# Fitting a nanobody to a thioredoxin domain-containing protein

A phenylalanine projects from a loop of the target, a thioredoxin domain-containing protein, amid a patch of leucines, isoleucines and lysines. The binder that meets it is a nanobody. All structures here are modeled, and every effect on binding is a prediction, not a measurement.

Target sequence: MKWNATVIALFVTLVNYSQVKDDISIVQYSAEFLKEKEISLKSFKDYNTQVLYLSKDKKIFEKENIKYLPTVILYNDGNEILRIDGGIKLSLPENTNKQIQEEINLILRNRF

Starting nanobody: QVQLQESGGGLVQAGGSLRLSCAGSGRTFRNYVMAWFRQAPGKEREFVSSIIWIGGSTVYRDSVKGRFTIARDNAANAVYLQMNSLKPEDTAVYYCAALEIGAVDLYWGQGTQVTVSS

In silico complex, binder last:
């Protein structure tokens, strides 16, 4: 069997997709040297979660206009709902996960 | 437009020491995080250490804590990595990197080879 160029190109495009924003998604934008500053996303294990790193995913950081690290963004069906960043101290607020959960609860309440 | 130049790499016996230097030009590092990364053949580039220029706060990869020390020199616009108690697994090309806070631009030097013989 021969693979035509169109099928190969579509497969390569799908394999290169590195960001998930479907449904409720929580994405942490970070750098390898900031791993100790990251928050745990384990409390959101029932949703889509991802950590992206500047050295590997620079184009996504530019597309999302990430200016401070770490940054955590909550998406609903591809739309940004909440953005929290570490500012010049490179440190997310202690209540970051509480704020995210409160917004998730609002999203879920409004699904009718 | 910051430009970075590493130096100080070489061949050293296990247990030995080396000091890497990274000189910066083009801009002062006032609003930068300076970092060292390394890459062994066939492996991904990995974080080693960083220093926030203002304030001097440092971070180290766990495997180098207590053996490596990052330091800055404001007058020379340079950052150093003192590497003590070197092990064969420290063998890699070491890269200096600069991250501008507020713009997420990451600048790389050309790399310097460190080889630790057993």
């Amino acid at each position: 069997m021969k693979w035509n160029a169109t099928v190969i190109a579509l497969f390569v495009t799908l394999v290169n997709y590195s960001q998930v924003k479907d449904d409720i998604s929580i994405v942490q934008y970070s750098a390898e040297f900031l791993k100790e500053k990251e928050i745990s996303l384990k409390s959101f294990k029932d949703y889509n979660t991802q950590v992206l790193y500047l050295s590997k995913d620079k184009k996504i950081f530019e597309k999302e206009n990430i200016k401070y690290l770490p940054t955590v963004i909550l998406y609903n069906d591809g739309n940004e709902i909440l953005r929290i960043d570490g500012g010049i101290k490179l440190s997310l607020p202690e209540n970051t996960n509480k704020q995210i959960q409160e917004e998730i609860n609002l999203i879920l309440r409004n699904r009718f | 437009q910051v430009q970075l130049q590493e130096s100080g790499g070489g061949l050293v016996q296990a247990g030995g020491s080396l000091r890497l230097s990274c000189a910066g030009s083009g801009r002062t590092f006032r609003n930068y995080v300076m970092a060292w990364f390394r890459q062994a053949p066939g492996k991904e580039r990995e974080f080693v250490s960083s220093i926030i220029w203002i304030g001097g706060s440092t971070v180290y990869r766990d495997s180098v804590k207590g053996r490596f020390t990052i330091a800055r020199d404001n007058a020379a616009n340079a950052v150093y990595l003192q590497m003590n108690s070197l092990k064969p697994e420290d063998t890699a090309v070491y890269y200096c990197a600069a991250l501008e806070i507020g713009a997420v631009d990451l600048y790389w030097g050309q790399g310097t080879q460190v080889t630790v013989s057993s």

Residues are numbered sequentially along each chain, without an antibody numbering scheme. At the start, the binder's Val33, Phe37, Phe47, Ser50 and Leu99 surround target Phe33. Binder Ile52, in CDR2, touches target Leu90. In CDR3, Ile101 rests on target Ile88, Gly102 makes a backbone hydrogen bond with Lys67, and Val104 sits among Leu54, Ile66, Lys67 and Leu69. Every mutation is made in the binder, on the best design so far.

## Asp105Glu

Asp105Glu is predicted to leave binding essentially as it is. This CDR3 aspartate has no stable partner, whereas the longer glutamate forms a salt bridge with target Lys58. Binder Leu99 also gains contact with target Leu69. An exposed ion pair may bring little benefit because water already solvates both charges. The starting design is kept.

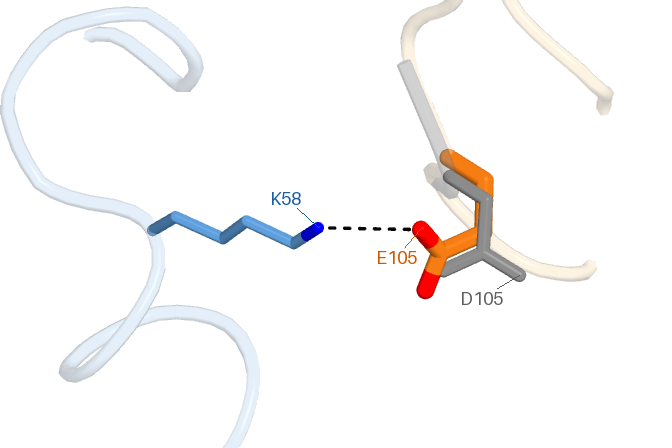
Asp105Glu beside target Lys58, with the old side chain gray, the new one orange and target residues blue. These views use one predicted model apiece and draw its polar contacts as dashes; some don't hold up in repeat predictions, and the text doesn't count them.

## Ser50Tyr/Ala103Thr

The modeled complex suggests that Ser50Tyr/Ala103Thr tightens binding. In CDR2, serine touches only target Phe33, while tyrosine also reaches Leu34. Thr103, like the alanine it replaces in CDR3, merely grazes the target. Binder Val33 trades target Phe33 for Leu90, and binder Phe47 loses Glu32. Wider coverage of nonpolar surface by the ring is a plausible cause, though the mutations are not separated. Both are carried forward.

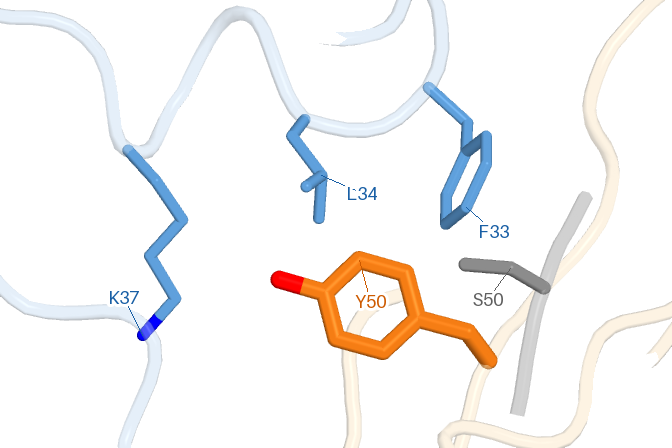
Ser50Tyr with target Phe33, Leu34 and Lys37.

## Val104Arg

The predicted outcome of Val104Arg is a large loss in target engagement. Valine fits against target Leu54, Ile66, Lys67 and Leu69, but the arginine mutant has no reliable pose. A long, positive side chain probably suits neither this largely nonpolar hollow nor the lysine at its edge. Val104 stays.

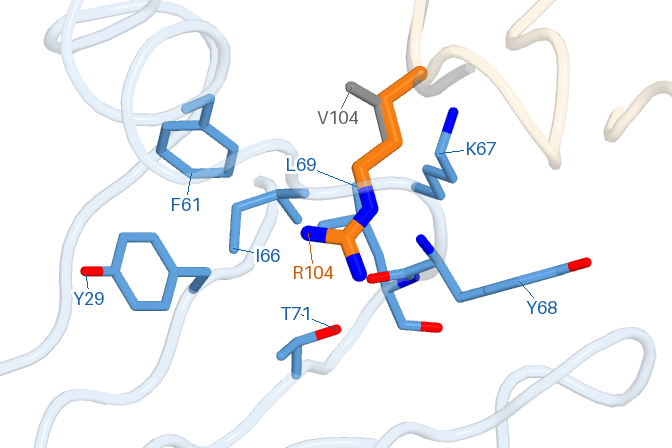
Val104Arg, laid onto the earlier pose, among target residues including Phe61, Ile66, Lys67 and Leu69.

## Ile52Leu/Leu99Phe

Ile52Leu/Leu99Phe is expected to weaken binding. Leu52 keeps the isoleucine's contacts with target Lys89 and Leu90. Phe99 extends from target Phe33 to Leu54 and Leu69, and binder Val33 regains Phe33. These added contacts do not explain the loss, and neither mutation can be blamed alone. The pair is dropped.

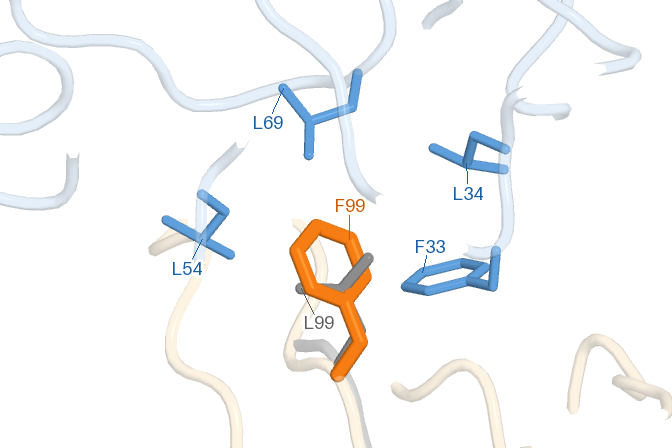
Leu99Phe with target Phe33, Leu34, Leu54 and Leu69.

## Asp105Glu with Tyr50 and Thr103 in place

Modeling suggests that Asp105Glu does not appreciably change binding relative to the best design so far. Here the aspartate already pairs with target Lys58. Glutamate preserves that salt bridge but also approaches the like charge of target Glu62, so its extra length seems to offer no advantage. Asp105 stays.

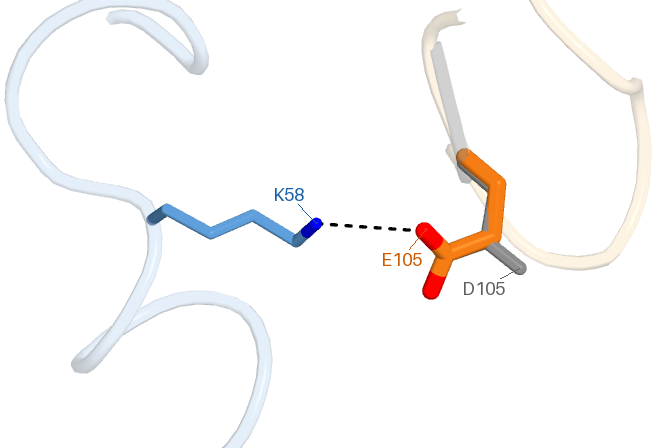
Asp105Glu beside target Lys58.

## Val104Asn

For Val104Asn, the computed outcome is a loss. Asparagine still lies against target Leu54 and Leu69, but it exchanges valine's packing on Ile66 and Lys67 for a hydrogen bond to the Ile66 backbone. In this background, the bond may not repay the cost of taking an amide out of water. Valine is retained.

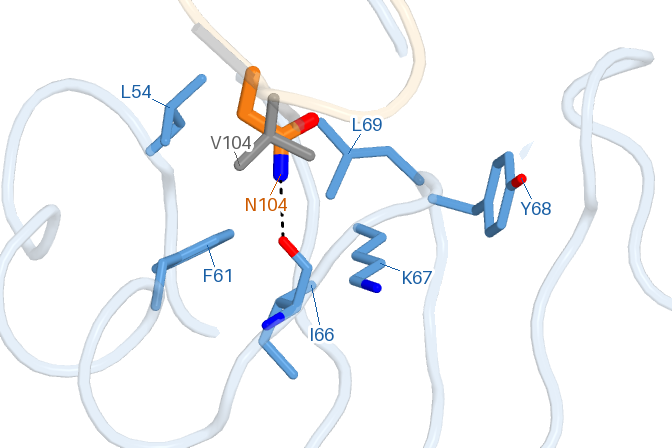
Val104Asn with target Leu54, Phe61 and the stretch from Ile66 to Leu69.

## Tyr50Ile/Ile101Val/Thr103Phe

Tyr50Ile/Ile101Val/Thr103Phe is predicted to weaken binding greatly. It removes the ring covering target Phe33 and Leu34, shortens the side chain resting on Tyr68 and Ile88, and adds bulk where threonine only brushes Ile66 and Lys67. Any of these could matter, and the model finds no dependable arrangement to distinguish them. None is kept.

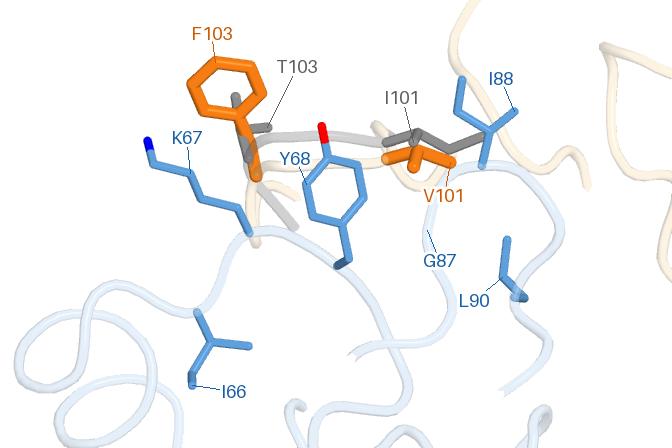
Ile101Val and Thr103Phe, laid onto the earlier pose, near target Ile66, Lys67, Tyr68, Ile88 and Leu90.

## Tyr50Val/Leu99Val/Val104Phe

The model suggests that Tyr50Val/Leu99Val/Val104Phe loosens binding severely. Two side chains that contact target Phe33 shrink, while a large ring replaces the valine between target Leu54 and Ile66. The mutant cannot be placed with confidence. All three new residues are hydrophobic, which suggests that shape matters as well as nonpolar character. The mutant is discarded.

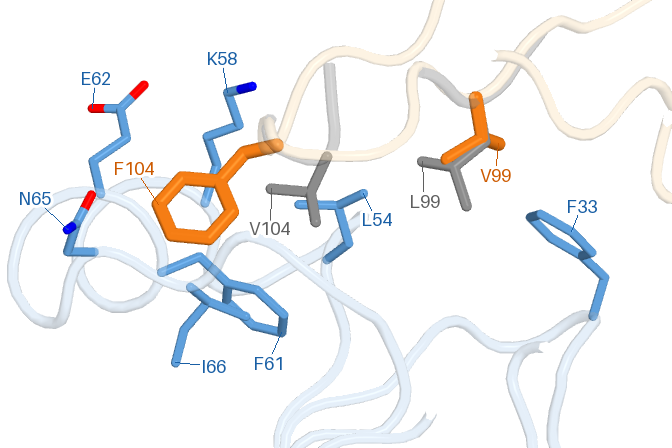
Val104Phe and Leu99Val, laid onto the earlier pose, with target residues including Phe33, Leu54, Phe61 and Ile66.

## Tyr50Leu/Ile52Val

The expected outcome of Tyr50Leu/Ile52Val is a large loss. Tyr50 covers target Phe33 and Leu34, and Ile52 lies against Lys89 and Leu90. Trimming both may leave CDR2 poorly fitted to these loops, although the pose is too uncertain to show it. The best design so far stands.

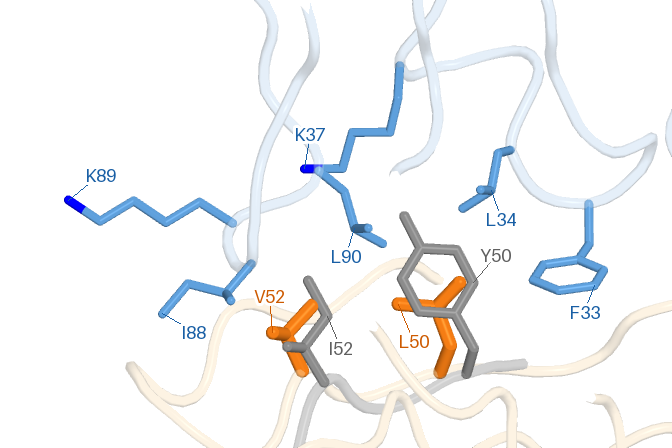
Tyr50Leu and Ile52Val with target Phe33, Leu34, Lys37, Ile88, Lys89 and Leu90.

## Tyr50Trp/Gly102Asn/Val104Pro

Tyr50Trp/Gly102Asn/Val104Pro is predicted to reduce binding sharply, and no trustworthy pose emerges. Tryptophan puts a bulkier ring in the position facing target Phe33. Replacing glycine and introducing proline both restrict the CDR3 backbone, which could disturb its hydrogen bond to target Lys67. All three mutations are set aside.

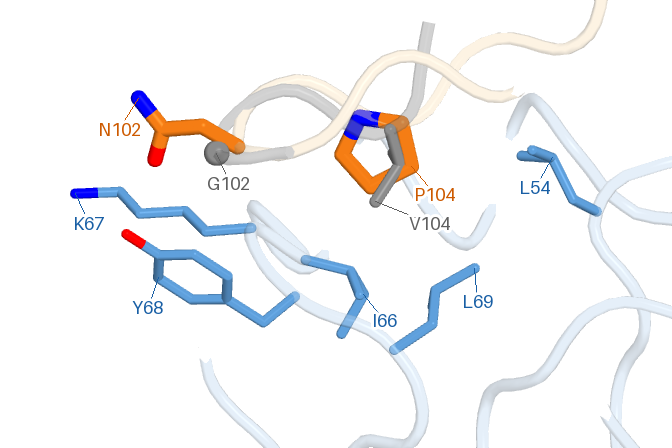
Val104Pro and Gly102Asn with target Leu54 and the stretch from Ile66 to Leu69.

## Tyr50Met/Gly102Arg

Modeling suggests that Tyr50Met/Gly102Arg leaves binding far looser than in the best design so far. A flexible chain replaces the flat ring on target Phe33 and Leu34, and a positive side chain appears where the binder's backbone meets target Lys67. Poorer packing and charge repulsion are both possible, but there is no firm pose to check. Neither mutation is kept.

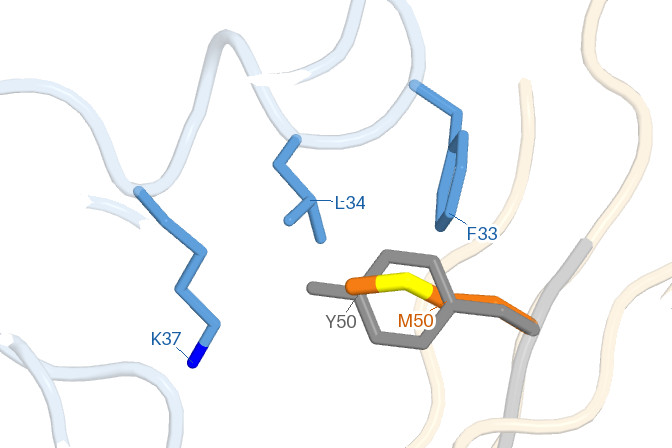
Tyr50Met, laid onto the earlier pose, with target Phe33, Leu34 and Lys37.

## Val59Ile/Val104Ala/Asp105Asn

The computed outcome of Val59Ile/Val104Ala/Asp105Asn is a loss. Val59, in CDR2, only skims target Glu36. Alanine offers less to fill the hollow beside target Leu54 and Leu69, and asparagine lacks the charge that pairs with Lys58. These CDR3 changes are reasonable suspects, but the new pose is uncertain. The mutant is dropped.

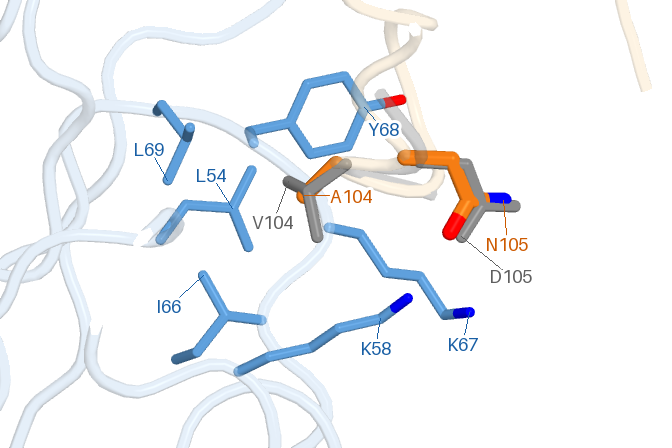
Val104Ala and Asp105Asn with target Leu54, Lys58 and the stretch from Ile66 to Leu69.

## Gly55Glu

Gly55Glu is predicted to strengthen binding. This CDR2 glycine makes no lasting contact, while glutamate lies against target Lys89. The modeled interaction is packing rather than a salt bridge, though an acidic group near a lysine may also help electrostatically. As the only mutation, it accounts for the gain and is carried forward.

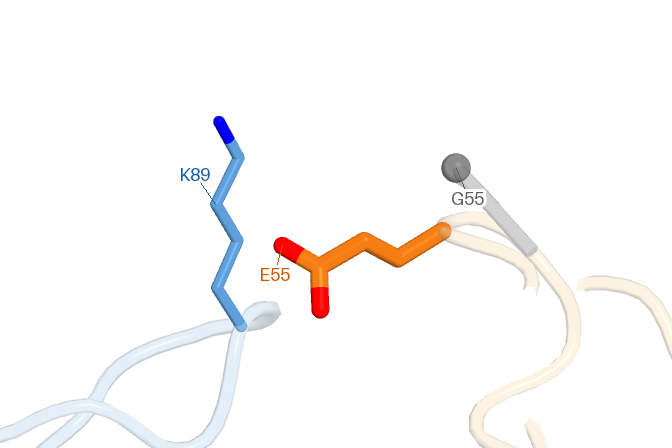
Gly55Glu beside target Lys89.

## Tyr50Glu/Leu99Tyr/Leu106Ala

The model suggests that Tyr50Glu/Leu99Tyr/Leu106Ala loosens binding drastically, and it gives no convincing pose. Positions 50 and 99 both face target Phe33, so a charge and a hydroxyl would enter nonpolar surroundings, probably at a cost in desolvation. Leu106 has no stable target contact to lose at this stage. None of the mutations is retained.

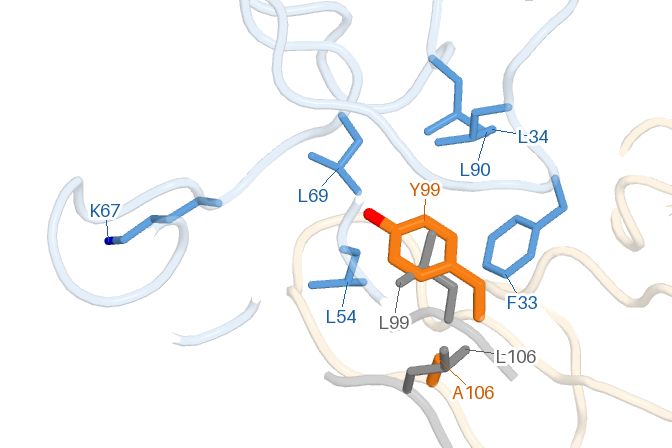
Leu99Tyr and Leu106Ala with target residues including Phe33, Leu34, Leu54 and Leu69.

## Tyr50Ile/Ile52Tyr/Val59His

For Tyr50Ile/Ile52Tyr/Val59His, the predicted outcome is a large loss. Ile50 keeps target Phe33 but gives up Leu34. Tyr52 reaches Leu34 and Lys37 as well as Leu90, and His59 adds a hydrogen bond to target Glu36. Meanwhile, binder Ile101 loses target Leu90, and Thr103 loses a backbone hydrogen bond to Lys67. The new CDR2 contacts may come at the expense of how CDR3 sits. The mutant is not kept.

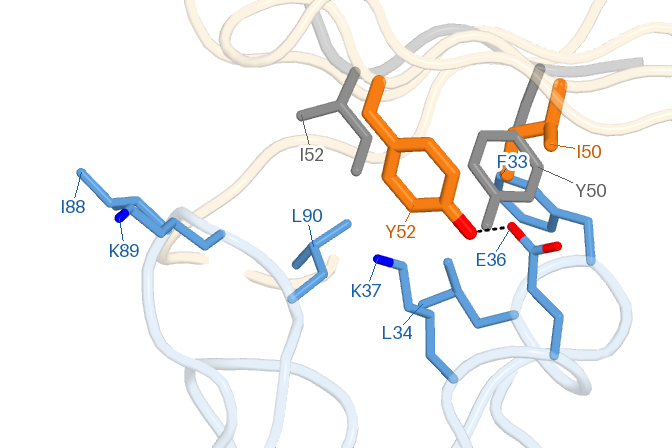
Ile52Tyr and Tyr50Ile with target residues including Phe33, Leu34, Lys37 and Leu90.

## Leu99Phe/Val104Asn/Asp105Glu

Leu99Phe/Val104Asn/Asp105Glu is expected to strengthen binding. Phe99 spans target Phe33, Leu54 and Leu69, where leucine touches only Phe33. Asn104 again trades some packing for a hydrogen bond to the target's Ile66 backbone, and Glu105 just reaches Lys58. Binder Thr103 loses its backbone bond to target Lys67, and binder Asp62 nears the like charge of target Glu36.

None of these mutations belonged to an improved mutant before. Phe99 may supply nonpolar packing that makes asparagine affordable, but the background now includes Glu55 too, so the cause is unresolved. All three are carried forward.

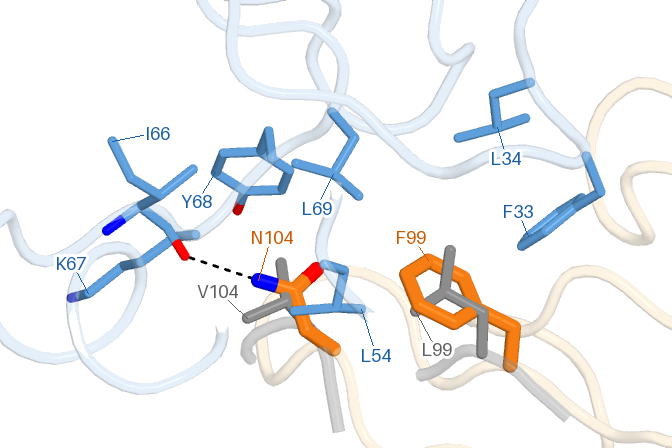
Val104Asn and Leu99Phe with target residues including Phe33, Leu54, Ile66 and Leu69.

## Leu106Phe

The modeled complex suggests that Leu106Phe tightens binding. This CDR3 leucine, which touched target Leu54 and Ser55 in the starting design, now lacks a stable contact. Phenylalanine reaches target Phe33, probably helping to bury that ring, and binder Asp62 no longer lies close to target Glu36. The mutation is kept.

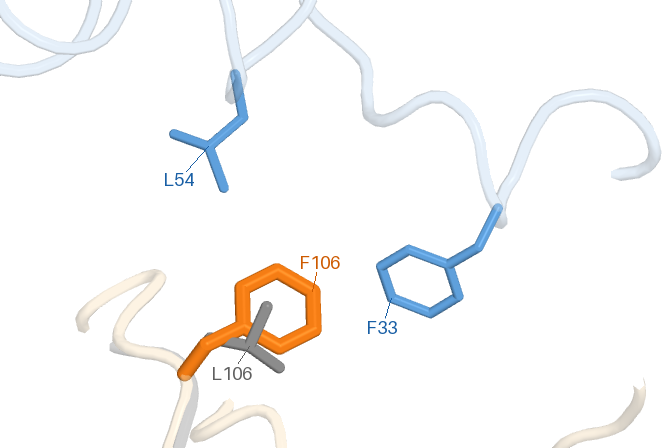
Leu106Phe with target Phe33 and Leu54.

## The resulting nanobody

The best design overall carries Ser50Tyr/Gly55Glu/Leu99Phe/Ala103Thr/Val104Asn/Asp105Glu/Leu106Phe. It is predicted to bind far better than the starting nanobody, and its interface is modeled with confidence.

Final sequence: QVQLQESGGGLVQAGGSLRLSCAGSGRTFRNYVMAWFRQAPGKEREFVSYIIWIEGSTVYRDSVKGRFTIARDNAANAVYLQMNSLKPEDTAVYYCAAFEIGTNEFYWGQGTQVTVSS

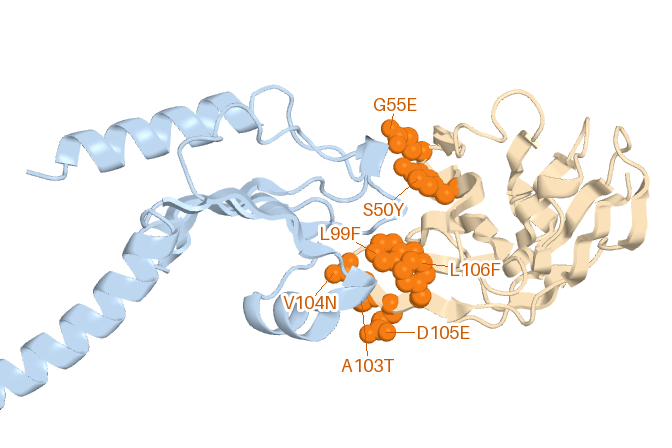
The final complex, with the target pale blue, the binder pale orange and side chains that differ from the start as orange spheres.

## What this target wants from a binder

The predictions favor an aromatic enclosure for target Phe33, built from binder Phe37, Phe47, Tyr50, Phe99 and Phe106. Tyr50 also covers target Leu34, and Phe99 extends to Leu54 and Leu69. Beside this core, aliphatic side chains at binder positions 33, 52 and 101 cover target Leu90, with Ile101 also meeting Tyr68 and Ile88.

Along CDR3, the models favor Gly102, whose backbone bonds to target Lys67, and a compact residue at 104. Valine suits that position, while asparagine is favored only in combination with Phe99 and Glu105. Acidic residues suit the rim: Glu55 lies on target Lys89, and Glu105 forms a salt bridge with Lys58 in the final model, although lengthening Asp105 alone makes little predicted difference.

The predictions argue against arginine at 104 and, less directly, against replacing Tyr50 or Gly102. Every mutant lacking either after Tyr50 was introduced fares much worse, but each carries more than one mutation. Added contacts alone are a poor guide, so each side chain is best judged together with its neighbors.